# Side-chain changes in a minibinder against an acyl carrier protein

The target was an acyl carrier protein from *Actinocrinis* sp.

Target sequence: MNARMLTLAPEQREAALREWLVHRLARYLGRLDIDPLVPLAEYGIDSLVALNLYGDVEEELGLPVDVTVVLDYPTVAALAEHLSQQADDSRAQSGTIAPGGTPPRDGRNSERSRP

Starting binder sequence: SVRREIRFYRRRLRWIRRKKREARRDRRELEEDIREAEEAGDEELAEAYKRQYRKLKRLMRLLDEAEEDAKEILRELEELEEALEAAN

Here is the predicted structure of the unmutated complex.
Amino acid sequence: MNARMLTLAPEQREAALREWLVHRLARYLGRLDIDPLVPLAEYGIDSLVALNLYGDVEEELGLPVDVTVVLDYPTVAALAEHLSQQADDSRAQSGTIAPGGTPPRDGRNSERSRP
Amino acid sequence: SVRREIRFYRRRLRWIRRKKREARRDRRELEEDIREAEEAGDEELAEAYKRQYRKLKRLMRLLDEAEEDAKEILRELEELEEALEAAN
Repeated sequence: MNARMLTLAPEQREAALREWLVHRLARYLGRLDIDPLVPLAEYGIDSLVALNLYGDVEEELGLPVDVTVVLDYPTVAALAEHLSQQADDSRAQSGTIAPGGTPPRDGRNSERSRP
Repeated sequence: SVRREIRFYRRRLRWIRRKKREARRDRRELEEDIREAEEAGDEELAEAYKRQYRKLKRLMRLLDEAEEDAKEILRELEELEEALEAAN
């Protein structure tokens, strides 16, 4: 899978992220029964597995991982919801690049500062 | 394959080390924020920064642990690769 899932509608994106995360964890843990609603700590996940998952998110999906947020999302479902929201926030913050060669000026960058 | 796993853990070590550098920078910034809030007499703000500082220190310990684990795995994979090459 690649970053194309980040362009899906929010609910579809969250579901795709959930599946992507489950698949990654299943590989790291050698298990097929990852439940997105079970806290990751109950799977005996150590710090390397958790950080591998977050590293995969940043490297494969292009979503920067804030190290202070890593500890706040104890389930696959919670993390998928956060990443889906983060993708929306990133698009709103950075403005939209139009298809083709000329990026748009912005969607919301009317006046930046002063009066 | 063993080579693919070696490449993966080398990338992950670089990622972890980058996150450690970012955390050290964030720690310095929080230390200054705490000092400034205390100098301003804003005890509620200072305490909010201190809570974040404690969370950041916990994360830094996890990053240290993950780095050590990844280094051990990588060393074992490199030894396995050498053994497999010697057997051929």

All structures and effects described here came from computational prediction of the interface, not from measurement.

## R12L + L59F

In the starting design, the first reference, binder R12 on helix 1 hydrogen-bonded to target N52, lay against G55 and formed salt bridges with D56 and E59. Binder L59, on helix 2, rested against target V67 and L71.

The two changes were predicted to impair binding, and the variant could not be placed reliably on the target. Leucine cannot make arginine's polar interactions, a plausible cause, although the bulkier phenylalanine may also have contributed.

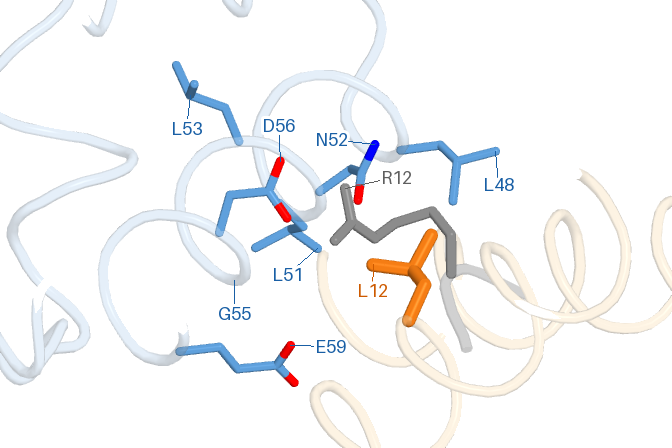
R12L near target N52, G55, D56 and E59, with the old side chain gray, the new one orange and target residues blue. Only one of the repeated predictions is pictured each time, with dashes for its possible hydrogen bonds; the text follows the consensus of the predictions, so the two can differ.

## R12Q + L59H

The same binder positions received polar residues: glutamine for the arginine paired with target D56 and E59, and histidine for the leucine beside target V67 and L71.

This pair was predicted to be damaging and left the binding mode uncertain. Glutamine can hydrogen-bond but offers no charge to the acidic patch, and histidine may have suited its nonpolar neighbors poorly.

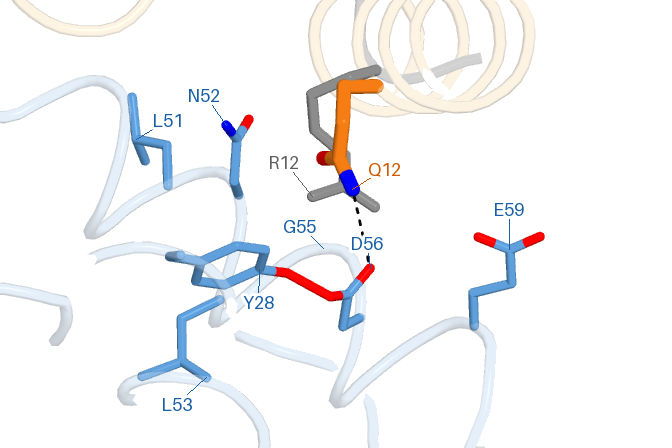
R12Q with target N52, G55, D56 and E59.

## R12M + R58K + L63F

Methionine replaced the salt-bridging binder R12. The variant also altered R58, which grazed target L71, and L63, which lay against target L51.

Binding was predicted to be impaired. No dependable complex emerged, and although the missing R12 was again a suspect, its effect could not be separated from the others.

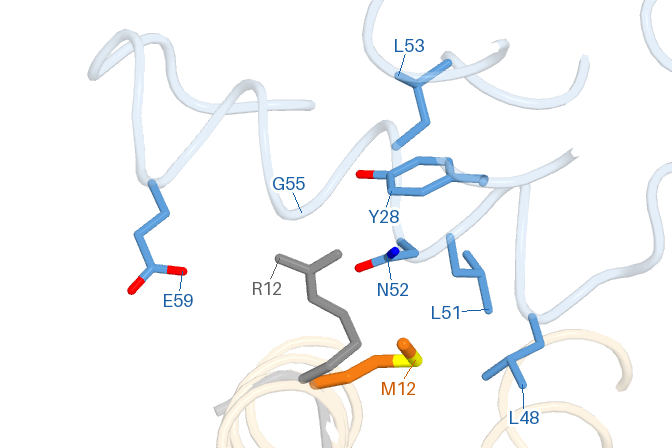
R12M with target N52, G55 and E59.

## F8Q + R18Y

On helix 1, binder F8 leaned on target N52, while binder R18 formed a salt bridge with target E58.

Replacing both was predicted to be damaging, so the starting design remained the reference. The variant had no well-defined placement. Losing the ring at one position, the charge at the other, or both could have been responsible.

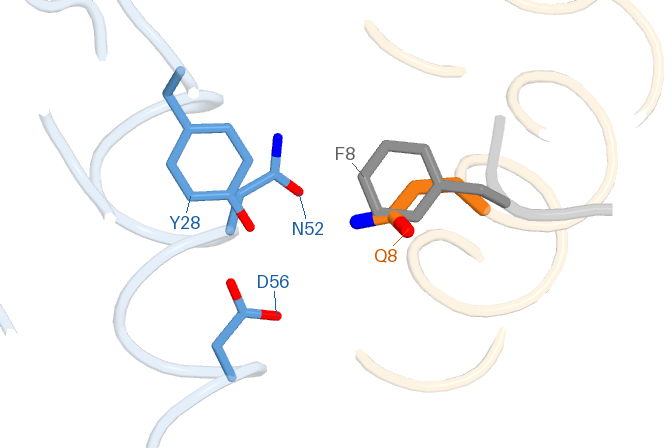
F8Q with target Y28, N52 and D56.

## R58F + D69G

Binder R58 made only glancing contact with target L71. Binder D69 lay against target L48, close to the like charge of target D46.

The variant was predicted to be highly advantageous and became the reference. F58 settled against target L71, while G69 only brushed L48. A better hydrophobic match and relief of charge repulsion were both plausible reasons, but neither was tested alone.

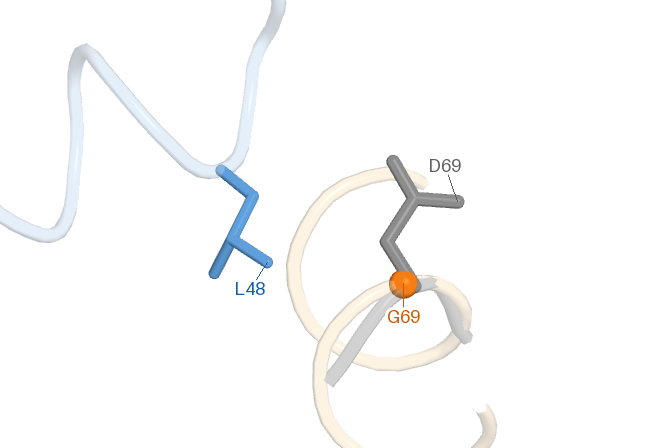
D69G beside target L48, with the old binder superimposed on the new pose.

## L62M + A70G

In the new reference, binder L62 lightly touched target S47 and L71, and binder A70 sat against target L48.

These changes were predicted to improve binding greatly and were carried forward. M62 made light contacts across target S47, A50, L51, V70 and L71, while G70 only skimmed L48. Flexible methionine may have followed this largely nonpolar surface better, though such faint contacts hardly explained so large a gain.

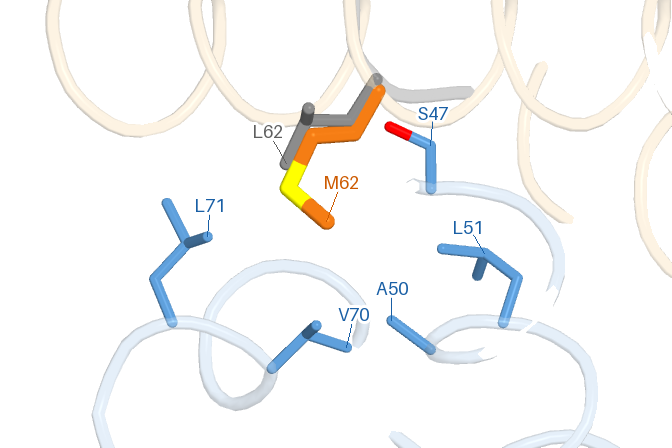
L62M with target S47, A50, L51, V70 and L71.

## R11H + M62R

Binder R11 lay against target E59 and formed a salt bridge with it. Binder M62 spanned the surface between target S47 and L71.

A severe impairment of binding was predicted, with no trustworthy arrangement of the complex. Mostly neutral histidine probably gave up the salt bridge, and arginine would have brought a charge among hydrophobic side chains.

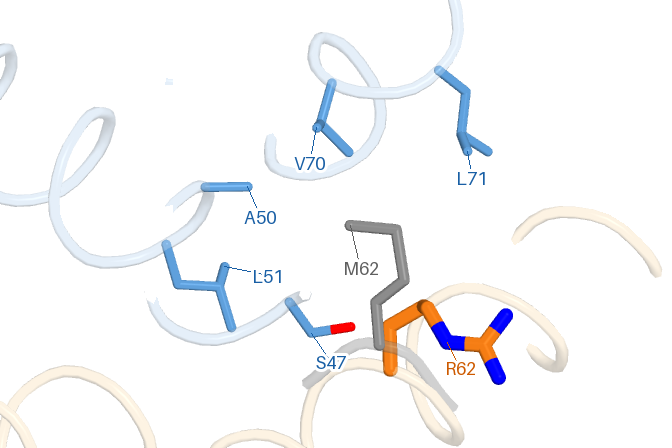
M62R with target S47, A50, L51, V70 and L71.

## F8L + R18K + I73G

Binder F8 rested on target N52, whereas binder R18 and I73 had only marginal contact with target E58 and L48, respectively.

Together the changes were predicted to be very damaging, and the binder's position became uncertain. Each shortened a side chain, which may have thinned the interface, and another glycine could have weakened helix 2.

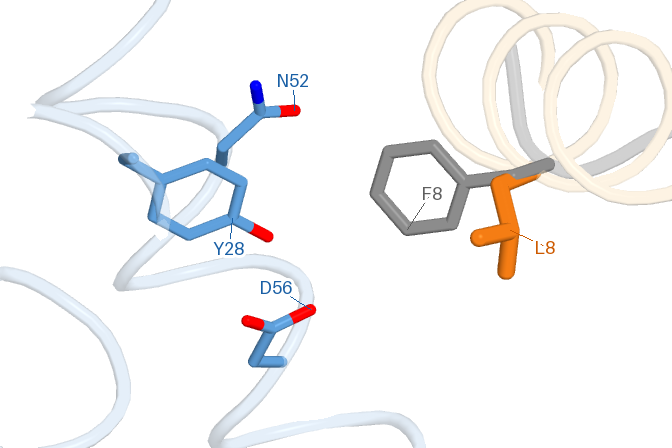
F8L with target Y28, N52 and D56, the variant superimposed on the reference pose.

## F8Y + K19L + L63R

Binder F8 contacted target N52, and binder L63 contacted target L51. Binder K19 paired with target E58, hydrogen-bonded to the V65 backbone and lay along V67.

This variant was predicted to impair binding strongly. Y8 kept its contact with target N52 and added a hydrogen bond to D56, but L19 had no stable partner and R63 scarcely reached target L51. Despite some new packing elsewhere, binder R12 and K55 lost hydrogen bonds to the target backbone. These losses, with those of K19, probably outweighed the gains.

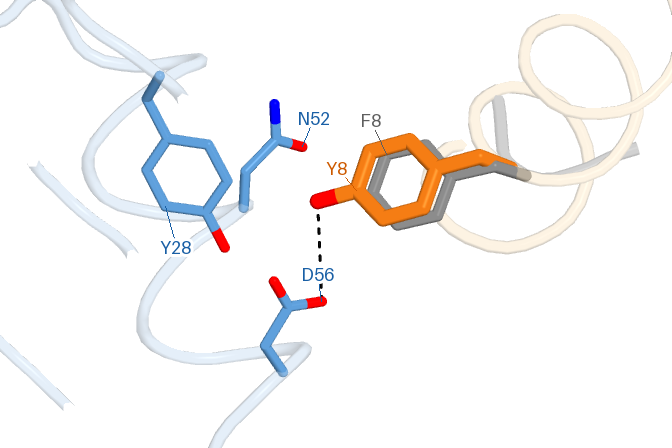
F8Y with target Y28, N52 and D56, the old binder superimposed on the new pose.

## M62Q + E65W

Binder M62 lightly covered the patch around target L51 and V70, and binder E65 hydrogen-bonded to target S47.

The combination was predicted to be highly damaging. Q62 took over the hydrogen bond to target S47 but lacked methionine's nonpolar contacts, and W65 merely grazed that serine. Binder K55 also lost its bond to the backbone of target T68. The replacement hydrogen bond apparently did not compensate.

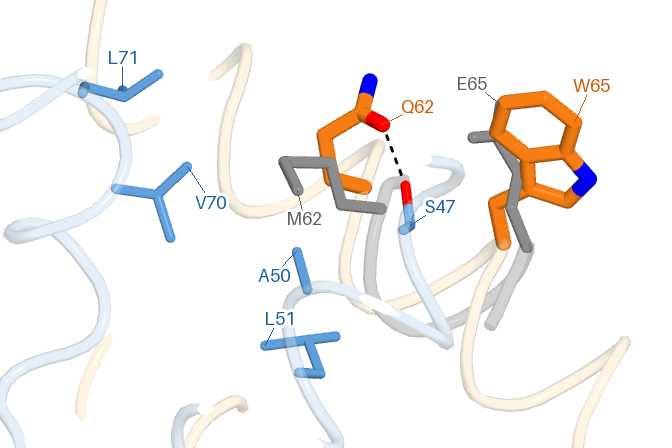
M62Q + E65W with target S47, A50, L51, V70 and L71.

## R12A + G70N

Binder R12 held its network with target N52, G55, D56 and E59, while binder G70 just reached target L48.

The changes were predicted to impair binding severely. A12 retained only a faint contact with target N52, while N70 hydrogen-bonded to that residue and pressed against L48. The binder shifted: its R11 switched from target E59 to E60, its K55 lost target D72, and its F58 left target L71. Removing the arginine may have freed the binder to slide, with the asparagine favoring the new position.

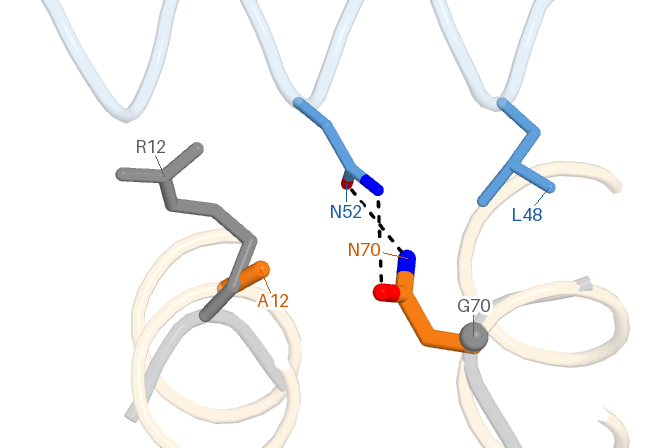
R12A + G70N with target L48 and N52, the old binder superimposed on the new pose.

## A23W + A66F

Two binder alanines became aromatic. A23 had no persistent target contact, whereas A66 nestled among target S47, L48 and L51.

This was predicted to be very damaging, and no reliable binding mode was found. The space around A66 was probably too tight for a ring, although the tryptophan could not be cleared of blame.

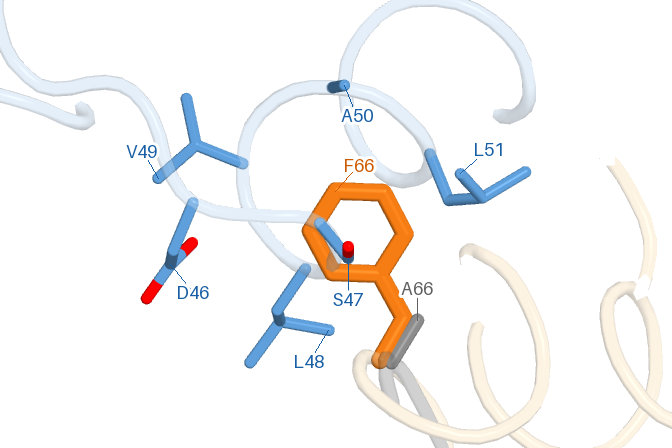
A66F with target S47, L48 and L51, the variant superimposed on the reference pose.

## I16M + A66V

Here binder A66, against target S47, L48 and L51, grew only to valine. Binder I16, which lacked a steady target partner, became methionine.

Binding was predicted to be greatly impaired, with the complex poorly defined. Even modest branching at position 66 may have crowded the site, and valine favors helices less than alanine does. The share due to I16M was unknown.

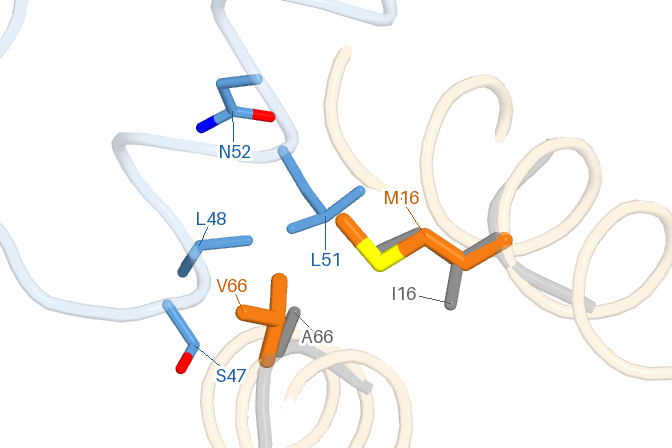
I16M + A66V with target S47, L48, L51 and N52, the variant superimposed on the reference pose.

## L59G + L63S + E76R

Binder L59 and L63 lay against target V67 and L51, respectively. Binder E76 made no lasting contact with the target.

The variant was predicted to be advantageous and became the reference. G59 and S63 touched the target only lightly, and R76 found no stable partner. Elsewhere, binder I16, A48 and K55 gained packing against target L51, P115 and T68, respectively, although K19 left target V67 and K55 lost its backbone hydrogen bond. Smaller side chains may have let the helices seat better, and the added positive charge may have suited an acidic surface.

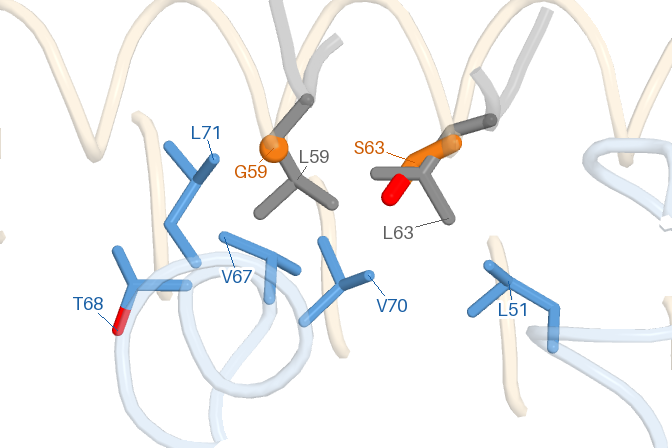
L59G + L63S with target L51, V67, T68, V70 and L71.

## R12K + K55R

Both changes preserved charge. Binder R12 engaged target N52, G55, D56 and E59, and binder K55 lay across target T68 and L71 while pairing with D72.

The exchange was predicted to be strongly damaging. The salt bridges survived, but K12 lost one hydrogen bond to target N52 and the contact with G55, and R55 lost target T68. Binder F8 and I16 also lost packing. Side-chain shape and hydrogen bonding therefore seemed to matter beyond charge.

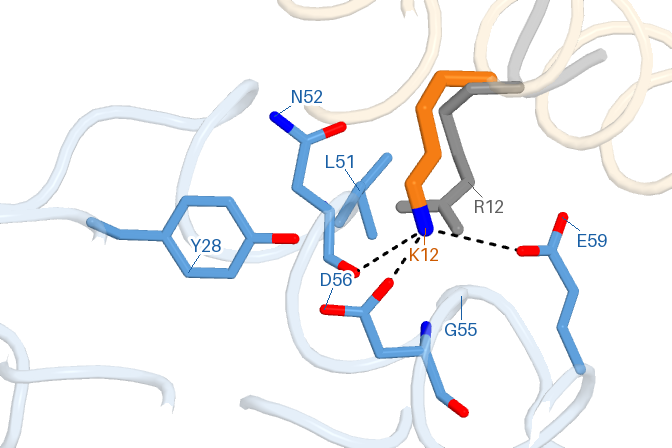
R12K with target N52, G55, D56 and E59.

## E65K + A66V

Binder E65 hydrogen-bonded to target S47, and the adjacent A66 fitted against target S47, L48 and L51.

These changes were predicted to impair binding greatly. K65 lost the hydrogen bond, and V66 kept target S47 and L51 but not L48. Binder R12, I16 and Y49 also lost contacts, suggesting that a local misfit had spread. This agreed with the earlier valine variant, though A66V was never tested alone.

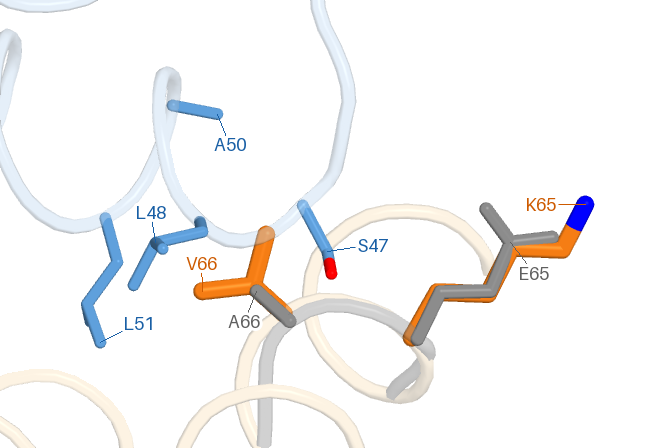
E65K + A66V with target S47, L48, A50 and L51.

## The resulting design

The best design carried R58F + L59G + L62M + L63S + D69G + A70G + E76R and was predicted to bind far better than the start, with a confidently modelled interface.

Final binder sequence: SVRREIRFYRRRLRWIRRKKREARRDRRELEEDIREAEEAGDEELAEAYKRQYRKLKFGMRMSDEAEEGGKEILRRLEELEEALEAAN

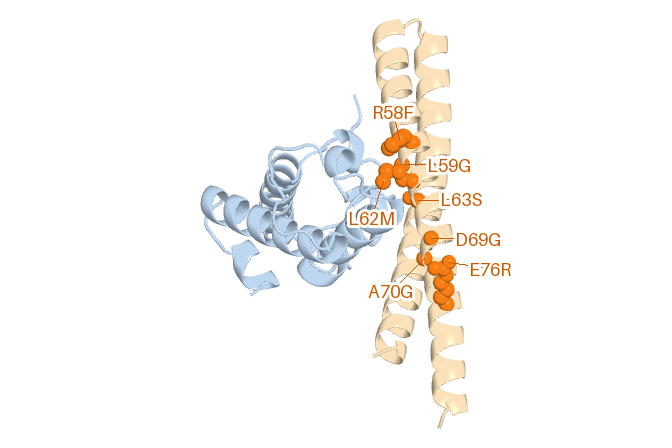
The final complex, with the target pale blue, the binder pale orange and side chains that differ from the start as orange spheres.

## What the predictions favored

On binder helix 1, the predictions favored keeping basic residues against the target's acidic patch: R11 at E59, R18 and K19 at E58, and R12 joining N52, D56 and E59. Every variant that replaced R12 fared worse, though each carried other changes. Aromatic binder residues flanked this network, F8 on target N52 and W15 across target L51, Y54, G55 and E58. Farther along, binder E29 and D33 paired with target R112 and R114.

On helix 2, they favored hydrophobic F58 and M62 around target V70 and L71, K55 opposite target D72, and E65 bonded to target S47. Small residues suited binder positions 59, 63, 66, 69 and 70. The features to avoid, as inferred from combined changes, were anything larger than alanine at binder position 66, a polar or charged residue at 62, and a negative charge near target D46.